# Editing the interface of a minibinder for a YqaJ domain protein

The target was a YqaJ viral recombinase domain-containing protein from Flavobacteriaceae, possibly one domain of it, with the sequence: MGYHIINITGNGIKSEYIKDIKELMYLDTITEDTIIYQGEPHWTPLQVKDTEFKSYCIDWYRAGLKAQEYFKIQAKEEGLILEELNQDKESFQQYLVSDKYIEIKRGDFLVRNYENLEVDVKCRSFRYLSDGELSFHFSCKDVEKHLNMQEYTQTPIIIAVYQRNGDNFKKGIPFFISIDRIKELSSSLEKVLVKNIGECYEIPLKLTVQSFDYIIDFDRYNIRKIYPIDKMKDTYPNAGKKWTTEEDDKLEVLYCEKTKIVEICNILERSKTAILLRIEKLELREKYDI

The starting design was a helical minibinder of 85 residues: SKAMRELVMSLARAIKDILGMSDKEFDQFVAYVNANIEENRAVYDEYMEIAKKSDDKEEVMVEAKRELVRVMLKQHQELGRILAQ

This is the structural model for those sequences.
Amino acid sequence: MGYHIINITGNGIKSEYIKDIKELMYLDTITEDTIIYQGEPHWTPLQVKDTEFKSYCIDWYRAGLKAQEYFKIQAKEEGLILEELNQDKESFQQYLVSDKYIEIKRGDFLVRNYENLEVDVKCRSFRYLSDGELSFHFSCKDVEKHLNMQEYTQTPIIIAVYQRNGDNFKKGIPFFISIDRIKELSSSLEKVLVKNIGECYEIPLKLTVQSFDYIIDFDRYNIRKIYPIDKMKDTYPNAGKKWTTEEDDKLEVLYCEKTKIVEICNILERSKTAILLRIEKLELREKYDI
Amino acid sequence: SKAMRELVMSLARAIKDILGMSDKEFDQFVAYVNANIEENRAVYDEYMEIAKKSDDKEEVMVEAKRELVRVMLKQHQELGRILAQ
Repeated sequence: MGYHIINITGNGIKSEYIKDIKELMYLDTITEDTIIYQGEPHWTPLQVKDTEFKSYCIDWYRAGLKAQEYFKIQAKEEGLILEELNQDKESFQQYLVSDKYIEIKRGDFLVRNYENLEVDVKCRSFRYLSDGELSFHFSCKDVEKHLNMQEYTQTPIIIAVYQRNGDNFKKGIPFFISIDRIKELSSSLEKVLVKNIGECYEIPLKLTVQSFDYIIDFDRYNIRKIYPIDKMKDTYPNAGKKWTTEEDDKLEVLYCEKTKIVEICNILERSKTAILLRIEKLELREKYDI
Repeated sequence: SKAMRELVMSLARAIKDILGMSDKEFDQFVAYVNANIEENRAVYDEYMEIAKKSDDKEEVMVEAKRELVRVMLKQHQELGRILAQ
């Protein structure tokens, strides 16, 4: 009795048969996604008592779903008010109005009662670095998609990471890190190519915070930013035009009155980036902020 | 659904080739899979929900195929035990 080695990829289904389980140690084709089916080379109506299945892929997805459900319960116990965010096509159409080439990705949950924060729950295998620290991989493309989402929503996105353990996860407090923090560190983070995912940051756990205070007291760990809307700058009629004295005077009045920035953008018909840069140039913070 | 049944049949033909089933053995296998199709539908529906939330729908479909093959190999085992009795 030997083993059928079954690999399923985007290129189809490939199989081979081995007689000795020790050969698995030397096969370069074995991945965490490989299916191992113990049996005869050809199926016969024989008594099959000891058939073993190994799959690494479904356990990963099941652990991820369990972690999401656990986060919901755990967050409720911490006093968070969560709203589930839909990831479907209809939920995203309102954000795709301005540029069909911009890719976005939102989190799993919105936290309503600690100034709006998005949380994306991940369940990842942890790996040792050469210095003995633990780390996890996070897709570079996903960071950019989350950054794009932050521009649309003006809502920070936090990653909550659980340690995967087989088809389950290590219960306890997840490791938190914001998308903004990952971006700030991106030039110093190692990058690795991960099969079937692409380029990933290697994120040491020491850069994360294992406490719900990361959400409850977000400002202790992060600066809440005004995200530049670079992709939307071409939609405003006055984009790129020189500022007039009349516009400067109106901006100063609106700023002094504490008019919200999005309303100022609509009134002056200029992008958020243009408004914020002009506020800085006119020194309006220095004039009116205490 | 039609898409689920087409996928299951495609995978059944792949399993036939992997395990070297005769046409008669294959007909028995397909009959057993169809008798237990709710197991396959449950997996398919789970992965369709995952695909709604994912940017990489092609990778999710590859994962769906892996899990469906695992379910169908378990169904093949069960059929083998029944036929061996």

The site lay near the start of the target chain, where strands presented the aliphatic side chains of Ile6, Ile8 and Ile35 and the ring of Tyr37, and loops supplied Asp33 and Trp43. From the binder's first helix, Ile18 rested on target Ile6 and Ser15, while Leu19 met target His4 and Tyr37 and shared a backbone hydrogen bond with Trp43. Most other contacts came from the binder's third helix.

Each variant carried one edit to the template, meaning the best design up to that point, and was compared with it. All structures and outcomes were computed predictions, and none was tested by experiment.

## The third helix along target Ile35, Tyr37 and Trp43

The edit of binder Gln77 to Asp gave a variant that was inferior by the score. Glutamine had lain against target Tyr37 and Thr51 and formed a hydrogen bond with Thr51. With aspartate, the binder could not be placed reliably. A side chain one carbon shorter and negatively charged may have been unable to replace those contacts in this template.

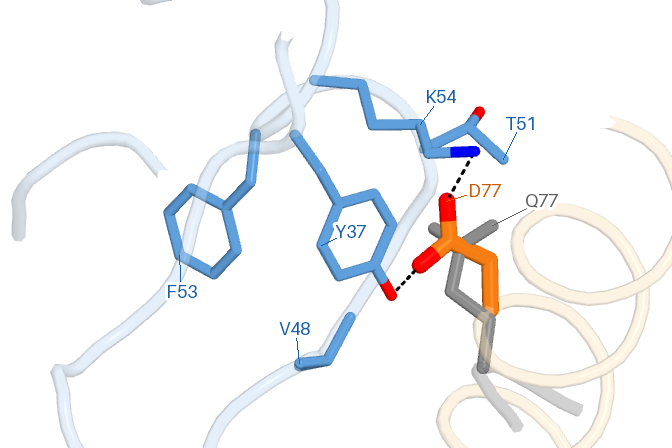
Binder Gln77 to Asp near target Tyr37, Thr51 and Phe53, with the old side chain in gray, the new one in orange and target residues in blue. The close-ups each come from a single predicted structure, whose polar contacts are dashed; the description keeps to bonds found in a majority of the models.

Changing binder His76 to Tyr also proved inferior by the score. Histidine had packed against target Tyr37 and Trp43 and made hydrogen bonds to both, whereas the variant had no dependable binding position. Tyrosine carries its polar group farther from the backbone, and its larger ring may not have fitted beside the two target rings.

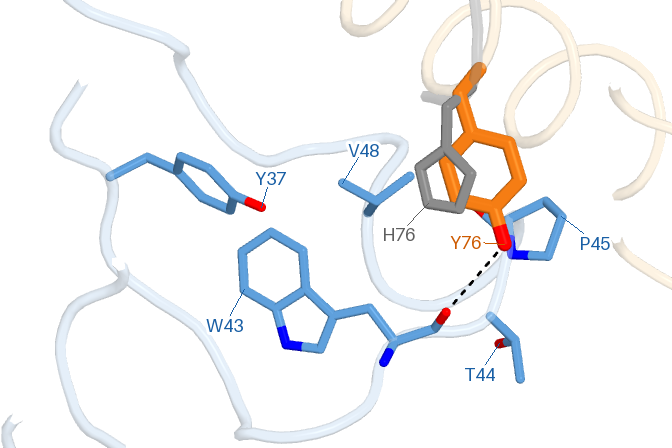
Binder His76 to Tyr, with target Tyr37, Trp43 and Pro45.

Binder Arg70 to Leu, earlier in the same helix, was inferior by the score. Arginine had contacted target Ile35 and Ser55, with a hydrogen bond to the serine. Leucine suits a nonpolar neighbor but has neither arginine's reach nor its polar tip, which may explain why the predicted complex became uncertain.

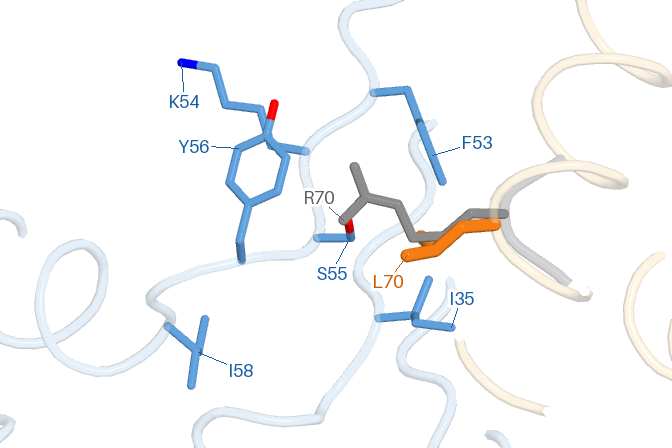
Binder Arg70 to Leu, with target Ile35, Phe53 and Ser55.

When binder Val69 was changed to Met, the score was about the same. Both side chains lay against target Ile8 and Ile35, so this hydrophobic patch appeared to accept either shape. New contacts from binder Leu19 to target Trp43 and from binder Lys65 to target Ile8 brought no clear advantage, and the starting design remained the template.

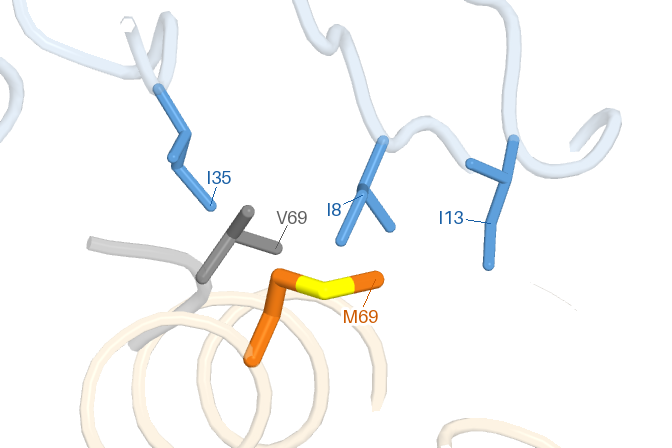
Binder Val69 to Met, with target Ile8, Ile13 and Ile35.

Changing binder His76 to Leu produced a variant far superior by the score, and it became the template. Leucine gave up both of histidine's hydrogen bonds and the contact with target Tyr37, but still packed against target Trp43. Binder Leu19 and Met21 also gained contacts with that tryptophan.

The likely benefit was a nonpolar cluster around the indole ring. An interface hydrogen bond must repay the cost of removing water from its partners, so exchanging it for well-fitted hydrophobic packing can be favorable.

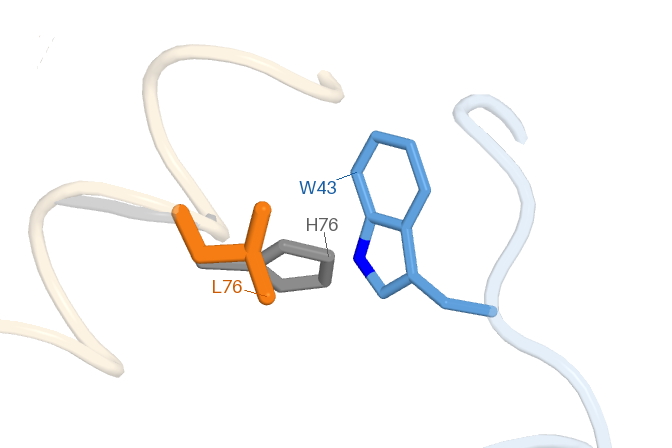
Binder His76 to Leu beside target Trp43, with the two binders superimposed.

## The second helix and the polar side chains of the third

On the template carrying Leu76, binder Glu46 to Lys left the score essentially unchanged and was not kept. Neither residue at this second-helix position made a steady contact with the target, which probably explained why reversing the charge mattered so little.

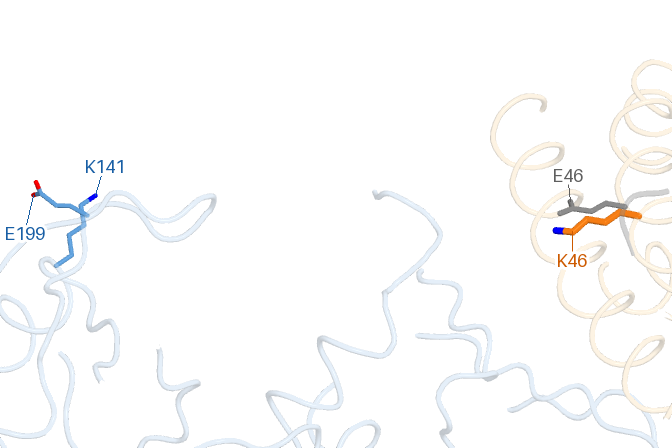
Binder Glu46 to Lys, with target Lys141 and Glu199.

The variant with binder Gln77 changed to Lys was far inferior by the score. In this template, glutamine lay against target Asp50. Lysine might have been expected to pair with that carboxylate, yet no reliable complex emerged. The contacts did not explain the loss, but a nearby opposite charge was evidently not enough.

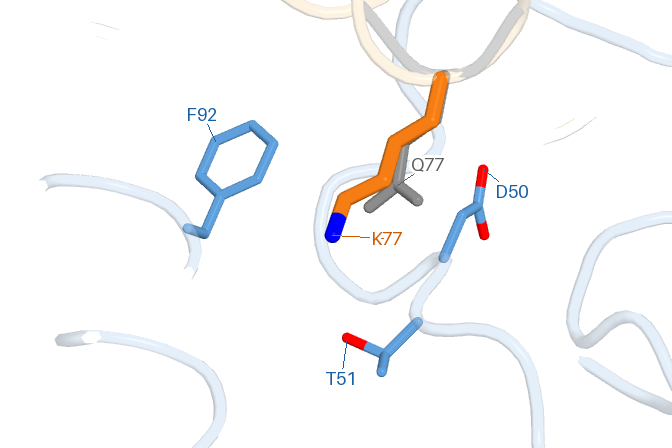
Binder Gln77 to Lys in superposition, with target Asp50, Thr51 and Phe92.

Binder Lys65 to His was likewise far inferior by the score. Lysine had only grazed target Ile8, but with histidine the binder's placement became uncertain. So light a contact hardly accounted for the effect. Histidine's lower tendency to form helices was one possible cause.

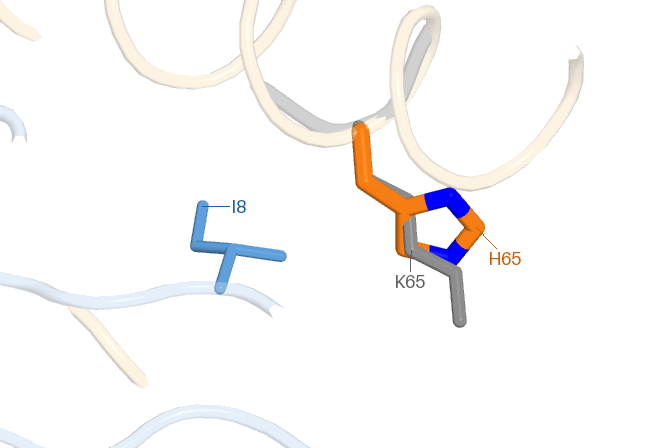
Binder Lys65 to His in superposition, beside target Ile8.

## Around target Trp43 and Asp33

Editing binder Leu76 to Trp made the design far inferior by the score. The new ring still met target Trp43, but the binder shifted. Binder Leu19 lost contact with target Tyr37, binder Met21 left target Trp43, and a backbone hydrogen bond from binder Gly20 to target His42 disappeared. Together with the tyrosine variant, this suggested that position 76 had too little room for a large aromatic side chain.

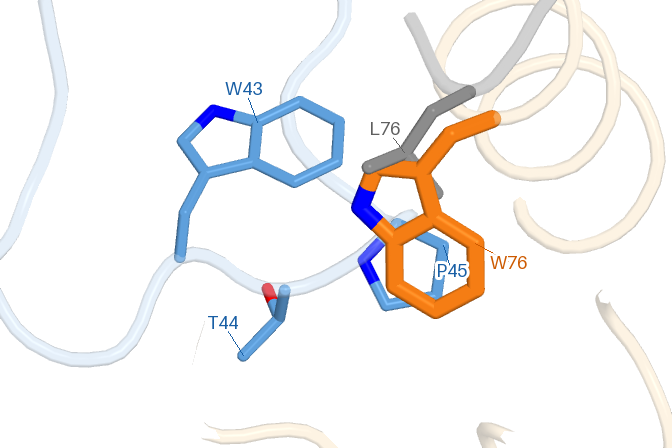
Binder Leu76 to Trp, with target Trp43, Thr44 and Pro45.

By the score, binder Arg66 to Leu was far inferior to the template. Arginine had packed against target Ile8 and Asp33, donated a hydrogen bond to the Ile8 backbone and formed a salt bridge with Asp33. Leucine's side chain could supply neither polar interaction, and the variant had no well-defined position on the target. The arginine probably served as an anchor.

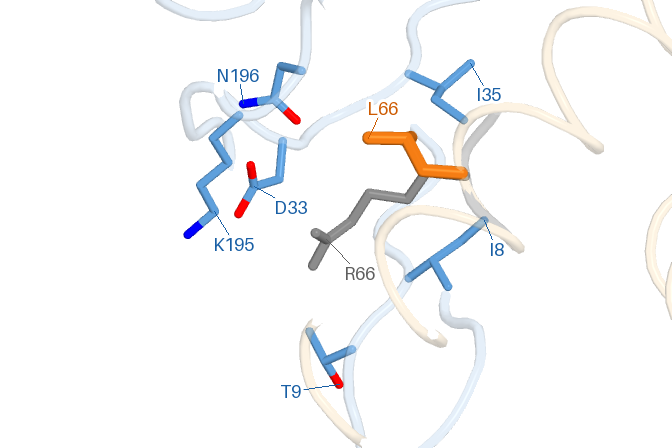
Binder Arg66 to Leu in superposition, with target Ile8, Thr9 and Asp33.

Binder Gly80 to Glu, late in the third helix, gave a variant far inferior by the score. Glycine had made only glancing contact with target Trp43 and Pro45. Glutamate packed against Trp43 and formed hydrogen bonds with it and target Tyr37. Elsewhere, binder Lys74 reached target Phe53, and binder Gly20 lost its hydrogen bond to target His42. The added contacts did not explain the decline, although partly burying a carboxylate may have cost more than they returned.

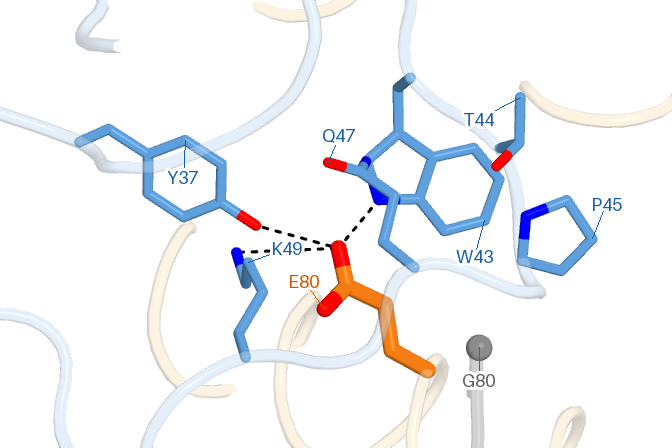
Binder Gly80 to Glu, with target Tyr37, Trp43 and Pro45.

## Charges along the third helix

With binder Glu78 changed to Arg, the variant was about level with the template by the score. Neither side chain engaged the target consistently, so the reversed charge presumably had no partner to affect. Glutamate was retained.

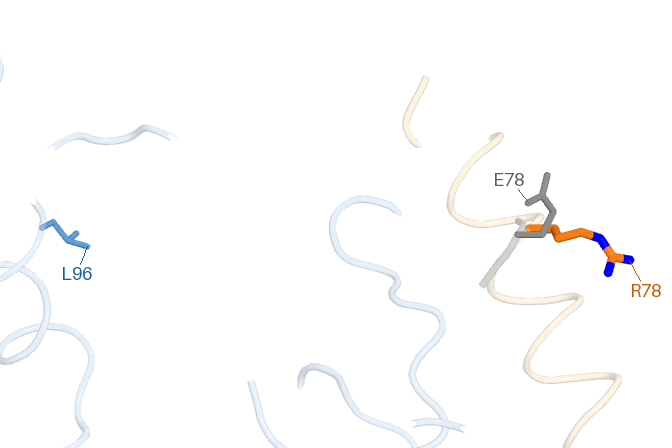
Binder Glu78 to Arg, with target Leu96.

Shortening binder Glu67 to Asp made no appreciable difference to the score. The edit preserved the negative charge at a position with no lasting target contact before or after, and the template stayed as it was.

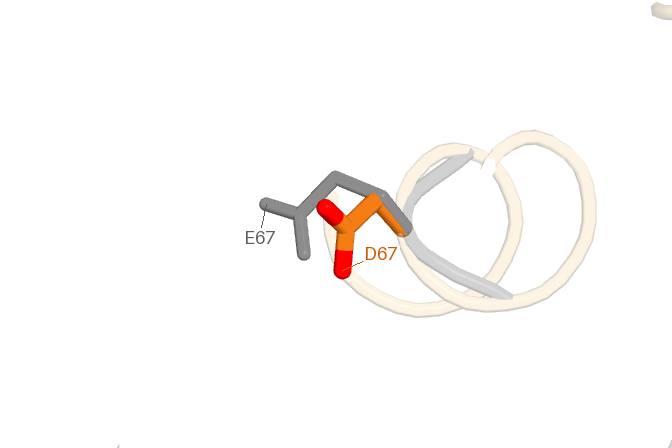
Binder Glu67 to Asp, with the two binders superimposed.

Binder Gln77 to Asp, now made alongside Leu76, was superior by the score and was carried forward. Where glutamine had rested on target Asp50, aspartate packed against target Tyr37 and formed a hydrogen bond with it. A carboxylate is a good acceptor for a tyrosine hydroxyl, and this gain apparently outweighed the loss of the bond between binder Gly20 and target His42.

The same edit had been inferior in the starting design, and the two templates differed only at position 76. Binder His76 had itself bonded to target Tyr37, so its replacement by leucine may have freed the tyrosine for a new partner.

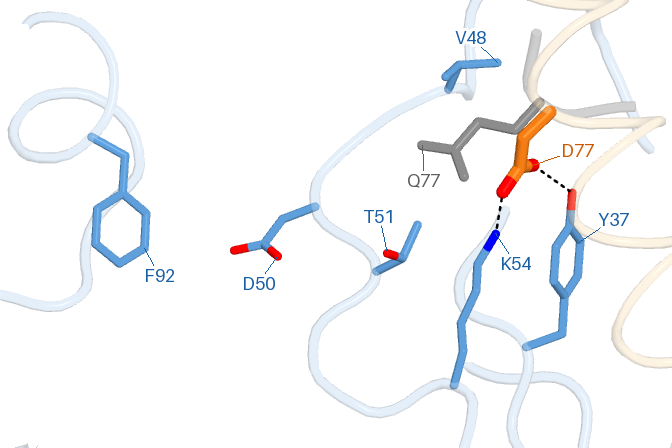
Binder Gln77 to Asp, with target Tyr37, Asp50 and Thr51.

## The rim beside target His42 and Trp43

On the template carrying Leu76 and Asp77, binder Glu25 to Tyr scored about the same and was not adopted. Glutamate, in the second helix, had touched target Trp43, and tyrosine reached both Trp43 and Pro45. However, the binder shifted, its Met21 left target Trp43, and its Glu63 came close to the like charge of target Asp33. These changes may have offset the broader packing.

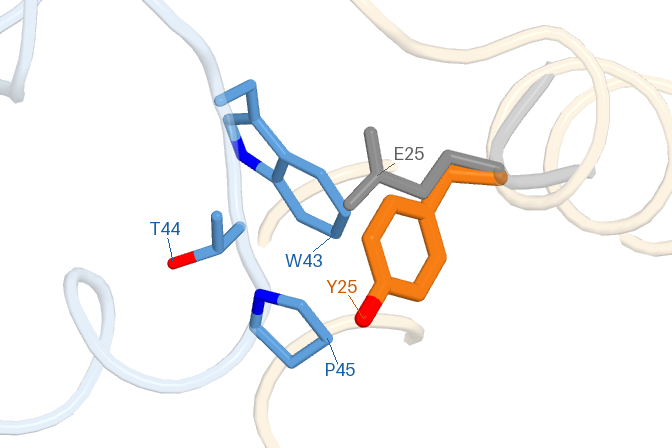
Binder Glu25 to Tyr in superposition, with target Trp43, Thr44 and Pro45.

Binder Gly20 to Gln, in the loop after the first helix, was neither clearly superior nor inferior by the score. Glutamine lay against target His42, which glycine had only brushed. The added contact seemed to contribute little, and glycine was kept.

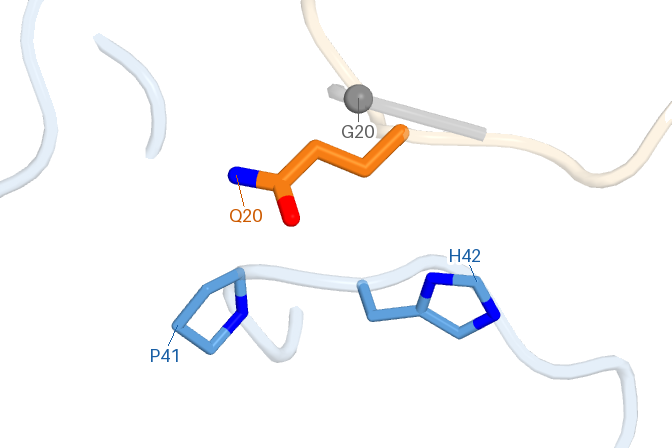
Binder Gly20 to Gln, with target Pro41 and His42.

## The interface as a whole

The best design carried two edits, His76 to Leu and Gln77 to Asp. It was far superior to the starting design by the score, and its interface was predicted with confidence.

Its sequence was: SKAMRELVMSLARAIKDILGMSDKEFDQFVAYVNANIEENRAVYDEYMEIAKKSDDKEEVMVEAKRELVRVMLKQLDELGRILAQ

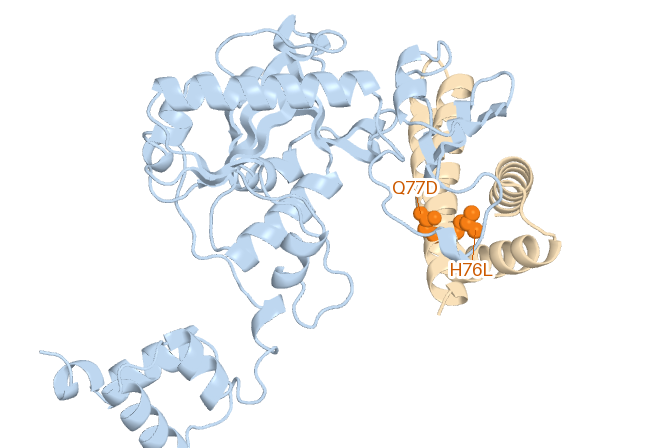
The final complex, with the target in pale blue, the binder in pale orange and the side chains of binder Leu76 and Asp77 as orange spheres.

The predictions favored a binder that covered two hydrophobic regions and held a polar contact beside each. In one, binder Val62, Lys65 and Val69 met target Ile8, binder Val69 and Arg70 covered target Ile35, and binder Ile18 lay on target Ile6. Binder Arg66 supplied the polar link, its long, positive side chain reaching both target Asp33 and the Ile8 backbone. Position 69 accepted either valine or methionine, whereas arginine was preferred to leucine at 66 and 70, and lysine to histidine at 65.

In the other region, the predictions favored nonpolar side chains around target Trp43, provided by binder Leu19, Met21 and a medium-sized aliphatic residue, leucine, at 76. Binder Leu73 rested on target Tyr37, and the short acceptor Asp77 bonded to it, although aspartate was favored only once Leu76 was present.

The predictions also argued against large aromatic rings at binder position 76, lysine at 77 and glutamate in place of the small Gly80. They were largely indifferent to the edits tried at 46, 67 and 78, which lacked steady target contacts, and to extra packing at 20 and 25. Additional contacts alone did not improve a design, and the edits that did appeared to suit both the target surface and the neighboring binder residues.